The target is a bacterial type II toxin-antitoxin system PemK/MazF family toxin, and the binder is a nanobody, numbered straight along the chain as shown.

Target: MSLFRFEQCQRRPVLIISNDDYNREFHDVVVCVLTSNQHKDSYSVALENDDLEIGVLPENSIVKAHKLFTIHQSKIIRKFSLVKDEYFEQVAAKIRNLIEQ
Starting binder, the first running best: DVQLVESGGGLVQAGGSLRLSCAASGFSISDDNMYWGRQAPGKGREWVSGILVDGNATAYASSVKGRFTISRDNAKNTLYLQMNNLKPEDTALYYCVKISTRRSSLWERGGIIPYWGQGTQVTVSS

Everything here, structures and outcomes alike, was computed; nobody measured any binding.

## Step 1: Tyr35Ser and Asp54Gln

In the starting binder, Tyr35 in CDR1 lay against the target's Gly55, and its side chain hydrogen-bonded to the backbone of Phe80. Asp54 in CDR2 formed salt bridges with the target's Arg5 and Arg11.

What was modeled here was Tyr35Ser with Asp54Gln, and the pair appeared to impair predicted binding, so neither was kept. The variant had no reliable pose to read contacts from. A likely reason is charge: Gln is neutral and can't form a salt bridge with arginines.

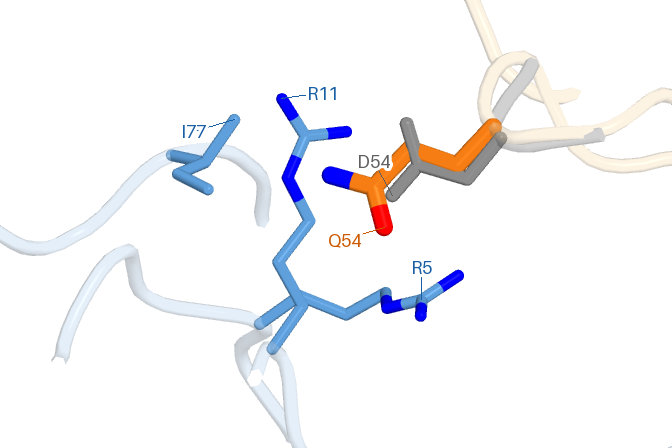
Asp54Gln laid onto the earlier design's pose, near target residues Arg5, Arg11 and Ile77; old side chain gray, new one orange, target residues blue. The close-ups each come from a single predicted structure, whose polar contacts are dashed; the text counts only contacts that most of the models share.

## Step 2: Ala59Tyr and Gly111Trp

Ala59 in CDR2 sat against the target's Val56, Leu57 and Pro58. Gly111 in CDR3 made only slight contact with the target's Lys79.

Ala59Tyr plus Gly111Trp on the binder: predicted binding down vs. the running best. Both mutations were dropped. The model couldn't place the variant with confidence. Both new side chains are far larger than the ones they replaced, so crowding is a plausible cause, though the pair can't be separated.

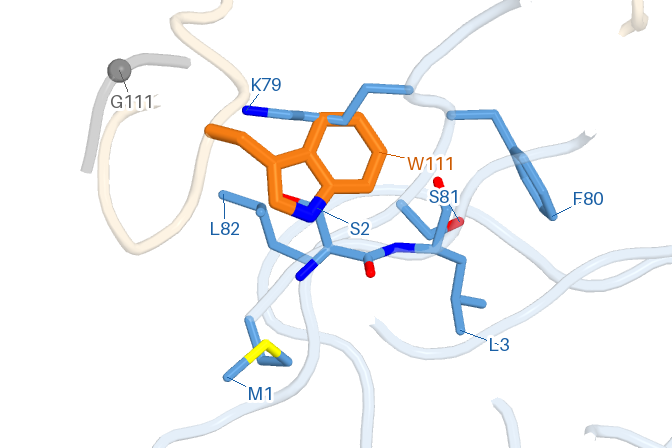
Gly111Trp laid onto the earlier design's pose, with target residues Met1, Ser2, Leu3, Lys79, Phe80, Ser81 and Leu82.

## Step 3: Gly50Ala, Ile99Trp and Ser105Glu

Gly50 in CDR2 grazed the target's Val56. In CDR3, Ile99 packed against the target's Ile54, while the backbone of Ser105 hydrogen-bonded to Lys79.

The triple mutation appeared to impair predicted binding, and the running best stayed as it was. Without a trustworthy pose, the new contacts are unknown. Trp is much bulkier than Ile and may not have suited the space beside Ile54, but any of the three changes could be responsible.

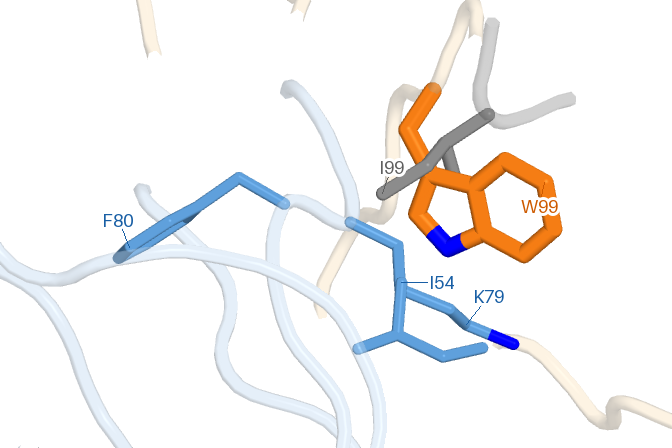
Ile99Trp laid onto the earlier design's pose, with target residues Ile54, Lys79 and Phe80.

## Step 4: Asp54Ser and Ile99Phe

These two positions still had their original roles: Asp54 paired with the target's Arg5 and Arg11, and Ile99 packed on Ile54.

What happened to predicted binding with Asp54Ser and Ile99Phe was that it went down, so both were discarded. Again there was no dependable pose. Ser, like Gln in Step 1, lacks the negative charge that suits this arginine-rich patch. How much Phe99 contributed can't be told.

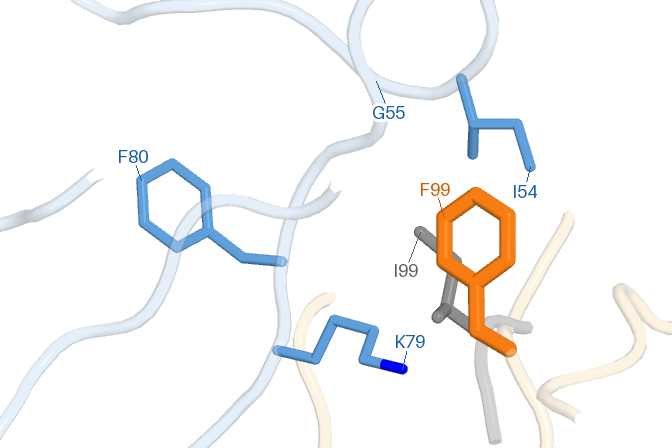
Ile99Phe laid onto the earlier design's pose, with target residues Ile54, Gly55, Lys79 and Phe80.

## Step 5: Ser105Gln and Gly110Arg

Both residues are in CDR3. Ser105 gave the target's Lys79 a backbone hydrogen bond, and Gly110 had no steady contact with the target.

What was modeled here was Ser105Gln with Gly110Arg, and the pair appeared to enhance predicted binding. Both were carried forward in the new running best. Arg110 formed a salt bridge with the target's Asp85, while Gln105 kept the same backbone bond to Lys79. Elsewhere, Tyr60, Leu106 and Arg109 gained contacts. The new opposite-charge pair is the likeliest reason, though the two mutations weren't tested apart.

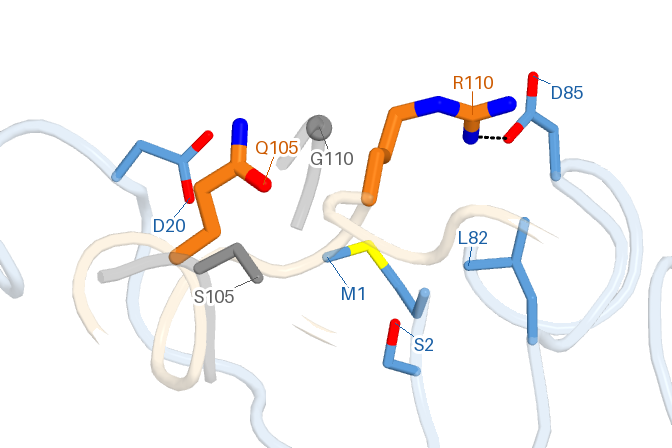
Gly110Arg and Ser105Gln, with target residues Met1, Ser2, Asp20, Leu82 and Asp85.

## Step 6: Asp32Tyr, Asp54Ser and Gly111Met

In the running best, Asp32 in CDR1 had no steady target contact, though it had paired with Arg78 in the starting binder. Asp54 now packed on the target's Arg11, and the backbone of Gly111 hydrogen-bonded to Lys79.

Asp32Tyr, Asp54Ser and Gly111Met on the binder: predicted binding far down vs. the running best. None was kept, and the variant's contacts couldn't be resolved. Two negative charges vanished near target arginines, which may explain much of the drop, but Met111 is a possible culprit too.

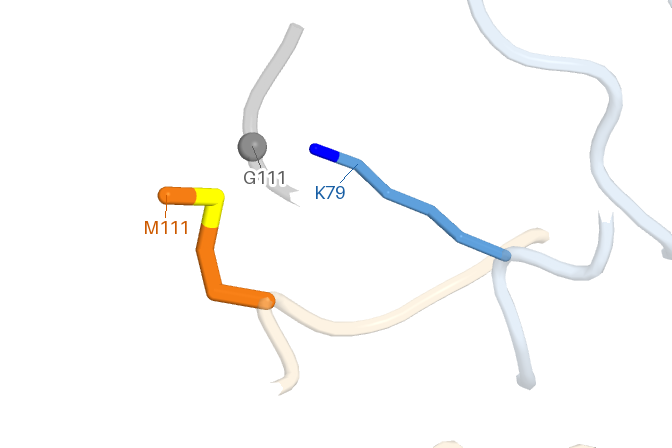
Gly111Met laid onto the earlier design's pose, with the target's Lys79.

## Step 7: Tyr35Val and Asp54Ser

Tyr35 now lay against both Gly55 and Val56 of the target and kept its side-chain hydrogen bond to the Phe80 backbone. Asp54 packed on Arg11.

This double mutation appeared to impair predicted binding, by a large margin, and was dropped. No confident placement came out of the model. Val has neither the aromatic ring nor the hydroxyl of Tyr, and Ser has no charge, so both sites plausibly lost something.

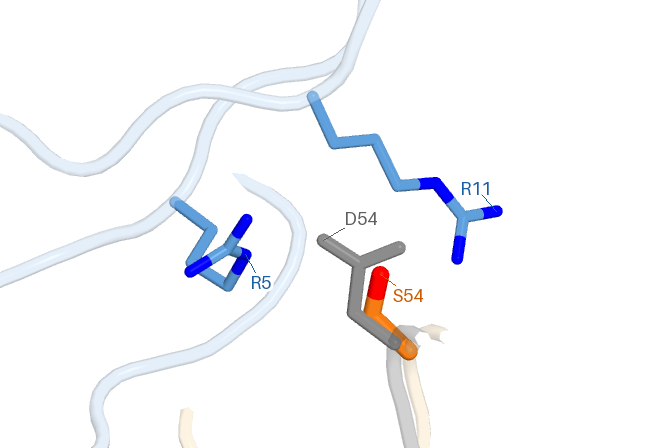
Asp54Ser laid onto the earlier design's pose, with target residues Arg5 and Arg11.

## Step 8: Ile99Asp and Gly111Ala

Ile99 packed on the target's Ile54, and Gly111 held its backbone hydrogen bond to Lys79.

What happened to predicted binding with Ile99Asp and Gly111Ala was that it went down sharply. The running best was unchanged. The variant's pose was too uncertain to show new contacts, but a charged Asp is a poor partner for a greasy isoleucine, the likelier problem of the two.

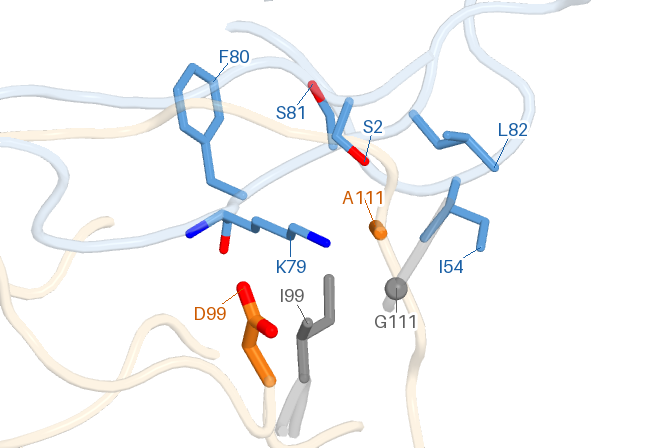
Gly111Ala and Ile99Asp laid onto the earlier design's pose, with target residues Ser2, Ile54, Lys79, Phe80, Ser81 and Leu82.

## Step 9: Leu52Arg and Leu106Asp

Leu52 in CDR2 packed on the target's Pro58. Leu106 in CDR3 covered Ile76, Ile77 and Arg78.

What was modeled here was Leu52Arg with Leu106Asp, and the pair appeared to impair predicted binding severely. Neither went forward, and no usable pose was available. Both swaps put a charge where a greasy side chain had been packing, a probable reason for the loss.

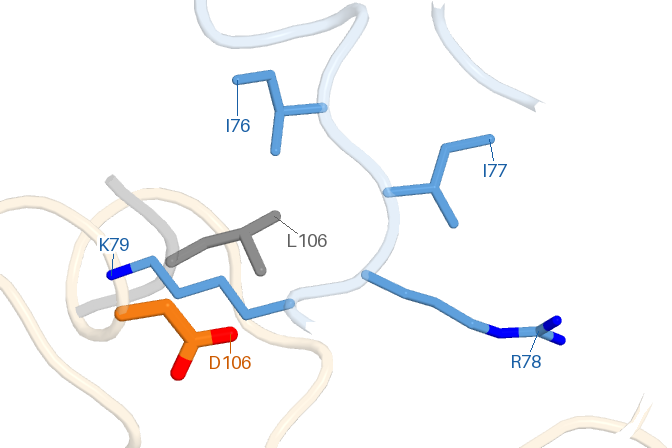
Leu106Asp, with target residues Ile76, Ile77, Arg78 and Lys79.

## Step 10: Thr101Ile and Arg110Ile

Thr101 in CDR3 packed on the target's Lys79. Arg110, brought in at Step 5, held the salt bridge with Asp85.

Thr101Ile plus Arg110Ile on the binder: predicted binding far down vs. the running best. Both were rejected, with no reliable contacts to inspect. Ile can't replace Arg's positive charge opposite Asp85, which probably hurt, although Thr101Ile may have added to it.

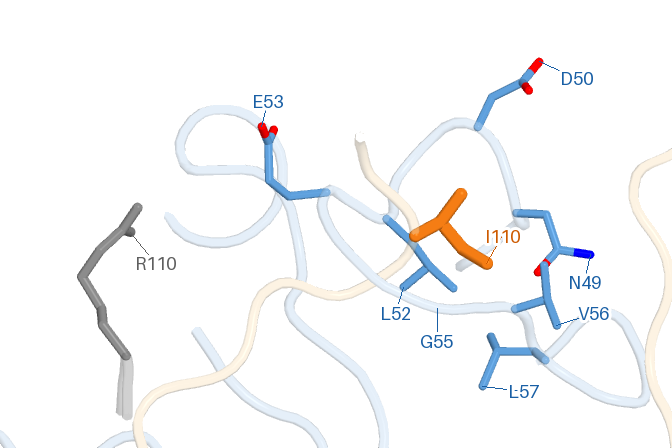
Arg110Ile laid onto the earlier design's pose, with target residues Asn49, Asp50, Leu52, Glu53, Gly55, Val56 and Leu57.

## Step 11: Gly55Phe, Glu108Lys and Ile112Leu

Gly55 in CDR2 had no steady target contact. In CDR3, Glu108 offered only a backbone hydrogen bond to Lys79, and Ile112 packed on the target's Ile54, Lys79, Ser81 and Leu82.

The triple mutation appeared to improve predicted binding by a large margin, and all three became part of the running best. Phe55 packed on the target's Leu3, Pro13, Pro58 and Phe80. Lys108 kept its backbone bond and added contact with Asp20, while Leu112 touched the same residues as Ile had. Phe55's new greasy contacts and Lys108's charge facing Asp20 are both plausible reasons; their shares are unknown.

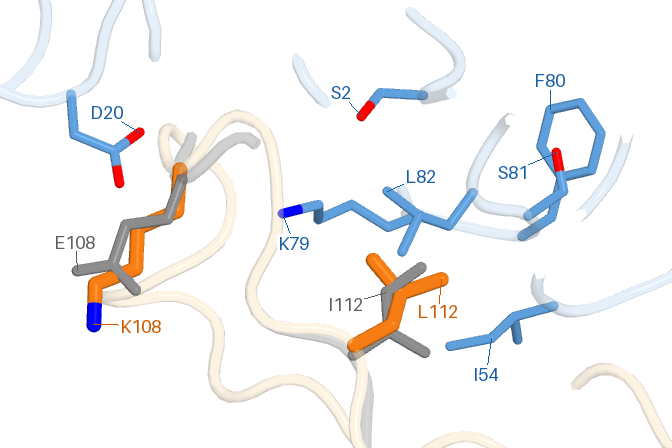
Ile112Leu and Glu108Lys, with target residues Ser2, Asp20, Ile54, Lys79, Phe80, Ser81 and Leu82.

## Step 12: Gln105Glu, Lys108Thr and Leu112Glu

Gln105 now made only marginal contact with Lys79. Lys108 and Leu112 had the contacts just described.

What happened to predicted binding with these three mutations was that it went down, by a lot, so they were left out. Glu105 regained a backbone bond to Lys79, and Thr108 bonded to Lys79 but lost Asp20. Glu112 had no steady contact at all. A charged side chain suits that mostly greasy site badly, which probably weighed heavily.

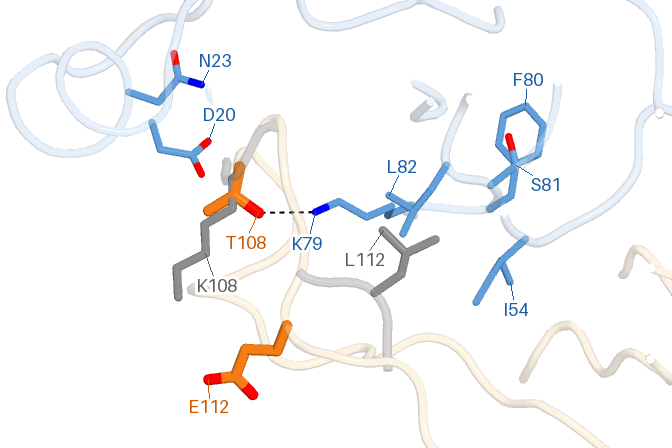
Lys108Thr and Leu112Glu, with target residues Asp20, Asn23, Ile54, Lys79, Phe80, Ser81 and Leu82.

## Step 13: Ala57Ser and Ser104Glu

Ala57 in CDR2 only brushed the target's Pro58, and Ser104 in CDR3 had no steady contact.

What was modeled here was Ala57Ser with Ser104Glu, and the pair appeared to leave predicted binding about the same. The running best was retained without them. Ser57 still only brushed Pro58, and Glu104 reached nothing steadily, which fits the flat result.

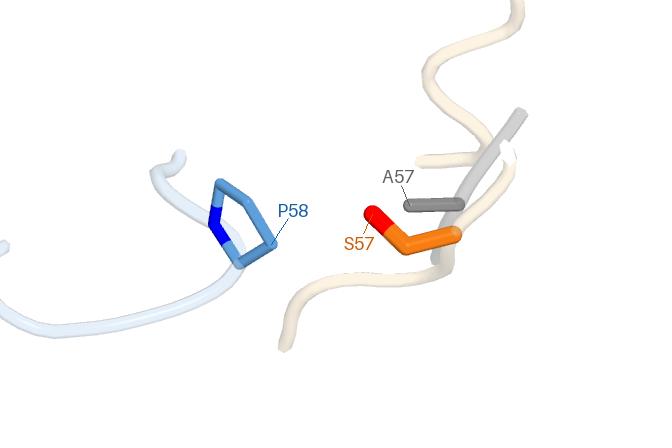
Ala57Ser, with the target's Pro58.

## Step 14: Tyr35Pro, Asp54Ala and Gly111Met

Tyr35 had its usual contacts with Gly55, Val56 and the Phe80 backbone. Asp54 now packed on the target's Leu3, Arg11 and Arg78, with salt bridges to both arginines.

Tyr35Pro, Asp54Ala and Gly111Met on the binder: predicted binding far down vs. the running best. All three were dropped. Pro35 kept only Gly55, and Ala54 only Leu3, while Met111 had a backbone bond to Lys79. The lost salt bridges and Tyr hydrogen bond are the likely reason.

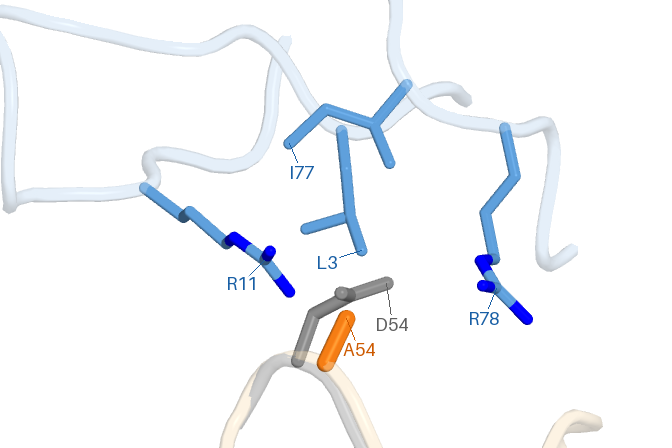
Asp54Ala, with target residues Leu3, Arg11, Ile77 and Arg78.

## Step 15: Asn33Leu and Gly111Ile

Asn33 in CDR1 lightly touched the target's Arg78 and Phe80. Gly111 was just within reach of Lys79.

This pair appeared to impair predicted binding strongly, and the running best stood. Yet Leu33 packed on Arg78 and Phe80, and Ile111 gained a backbone bond to Lys79. Meanwhile, Phe55, Ile99 and Arg109 each lost a contact. Those losses may outweigh the local gains, but the contacts don't settle it.

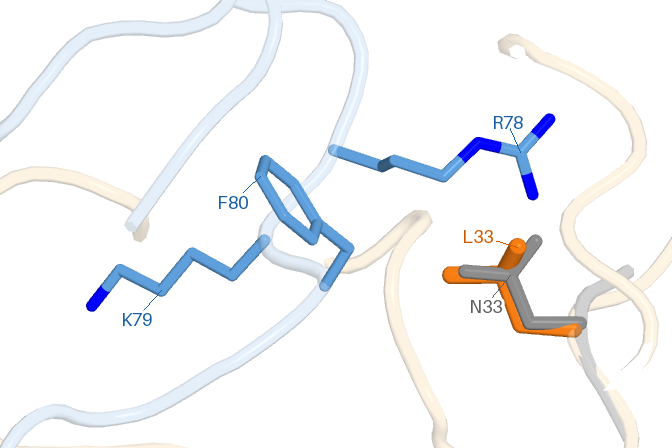
Asn33Leu, with target residues Arg78, Lys79 and Phe80.

## Step 16: Asp31Ile and Lys108Trp

Asp31 in CDR1 barely met the target's Arg78. Lys108 packed on Asp20 and bonded to Lys79 through its backbone.

What happened to predicted binding with Asp31Ile and Lys108Trp was that it went down, and neither was adopted. Ile31 gained a backbone bond to Arg78, and Trp108 kept both of Lys108's listed contacts, but Leu106, Trp107 and Arg110 each lost one. Trp also lacks the positive charge that suits Asp20, a possible reason.

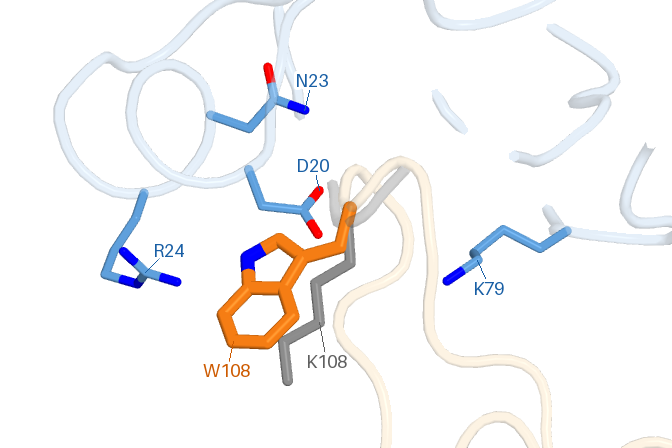
Lys108Trp, with target residues Asp20, Asn23, Arg24 and Lys79.

## Where it ended up

The overall best was the Step 11 design, carrying Gly55Phe, Ser105Gln, Glu108Lys, Gly110Arg and Ile112Leu. Its predicted binding was far better than the starting binder's.

Final binder: DVQLVESGGGLVQAGGSLRLSCAASGFSISDDNMYWGRQAPGKGREWVSGILVDFNATAYASSVKGRFTISRDNAKNTLYLQMNNLKPEDTALYYCVKISTRRSQLWKRRGLIPYWGQGTQVTVSS

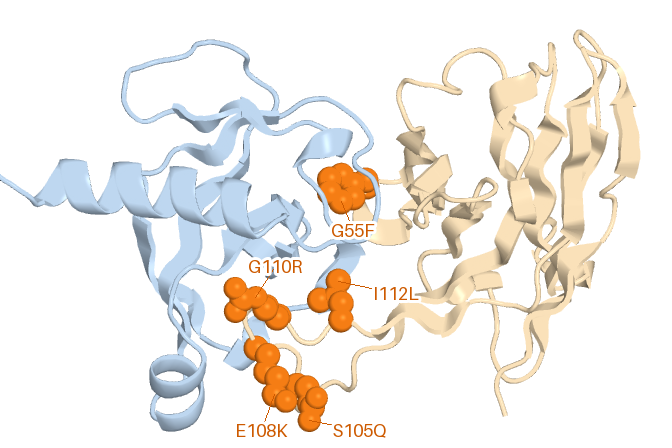
The whole final complex, target pale blue and binder pale orange, with side chains that differ from the start as orange spheres.

## What this target wants from a binder

The predictions favor matching charge to two kinds of patch. Near the target's Arg11 and Arg78, position 54 wants a negative side chain: Gln, Ser and Ala all came with losses, though always alongside other mutations. Near Asp85 and Asp20, positions 110 and 108 favor positive ones, Arg and Lys.

Between those patches, the predictions favor greasy contacts: Phe at 55, Leu at 52 and 106, Ile at 99, and Leu at 112. Charges at 52, 99, 106 and 112 all appeared in losing combinations. So did the bulkier Phe and Trp at 99, which suggests size matters there too. Tyr at 35 is worth keeping for its ring and its hydrogen bond; Ser, Val and Pro all came with losses, each time with Asp54 changed as well.

Gly111 is best left alone. Every replacement tried fell short, though never in isolation, and contacts don't explain why. Gln at 105 is a reasonable choice, but its own contribution is unproven. Positions 57 and 104 looked tolerant of the one change each received.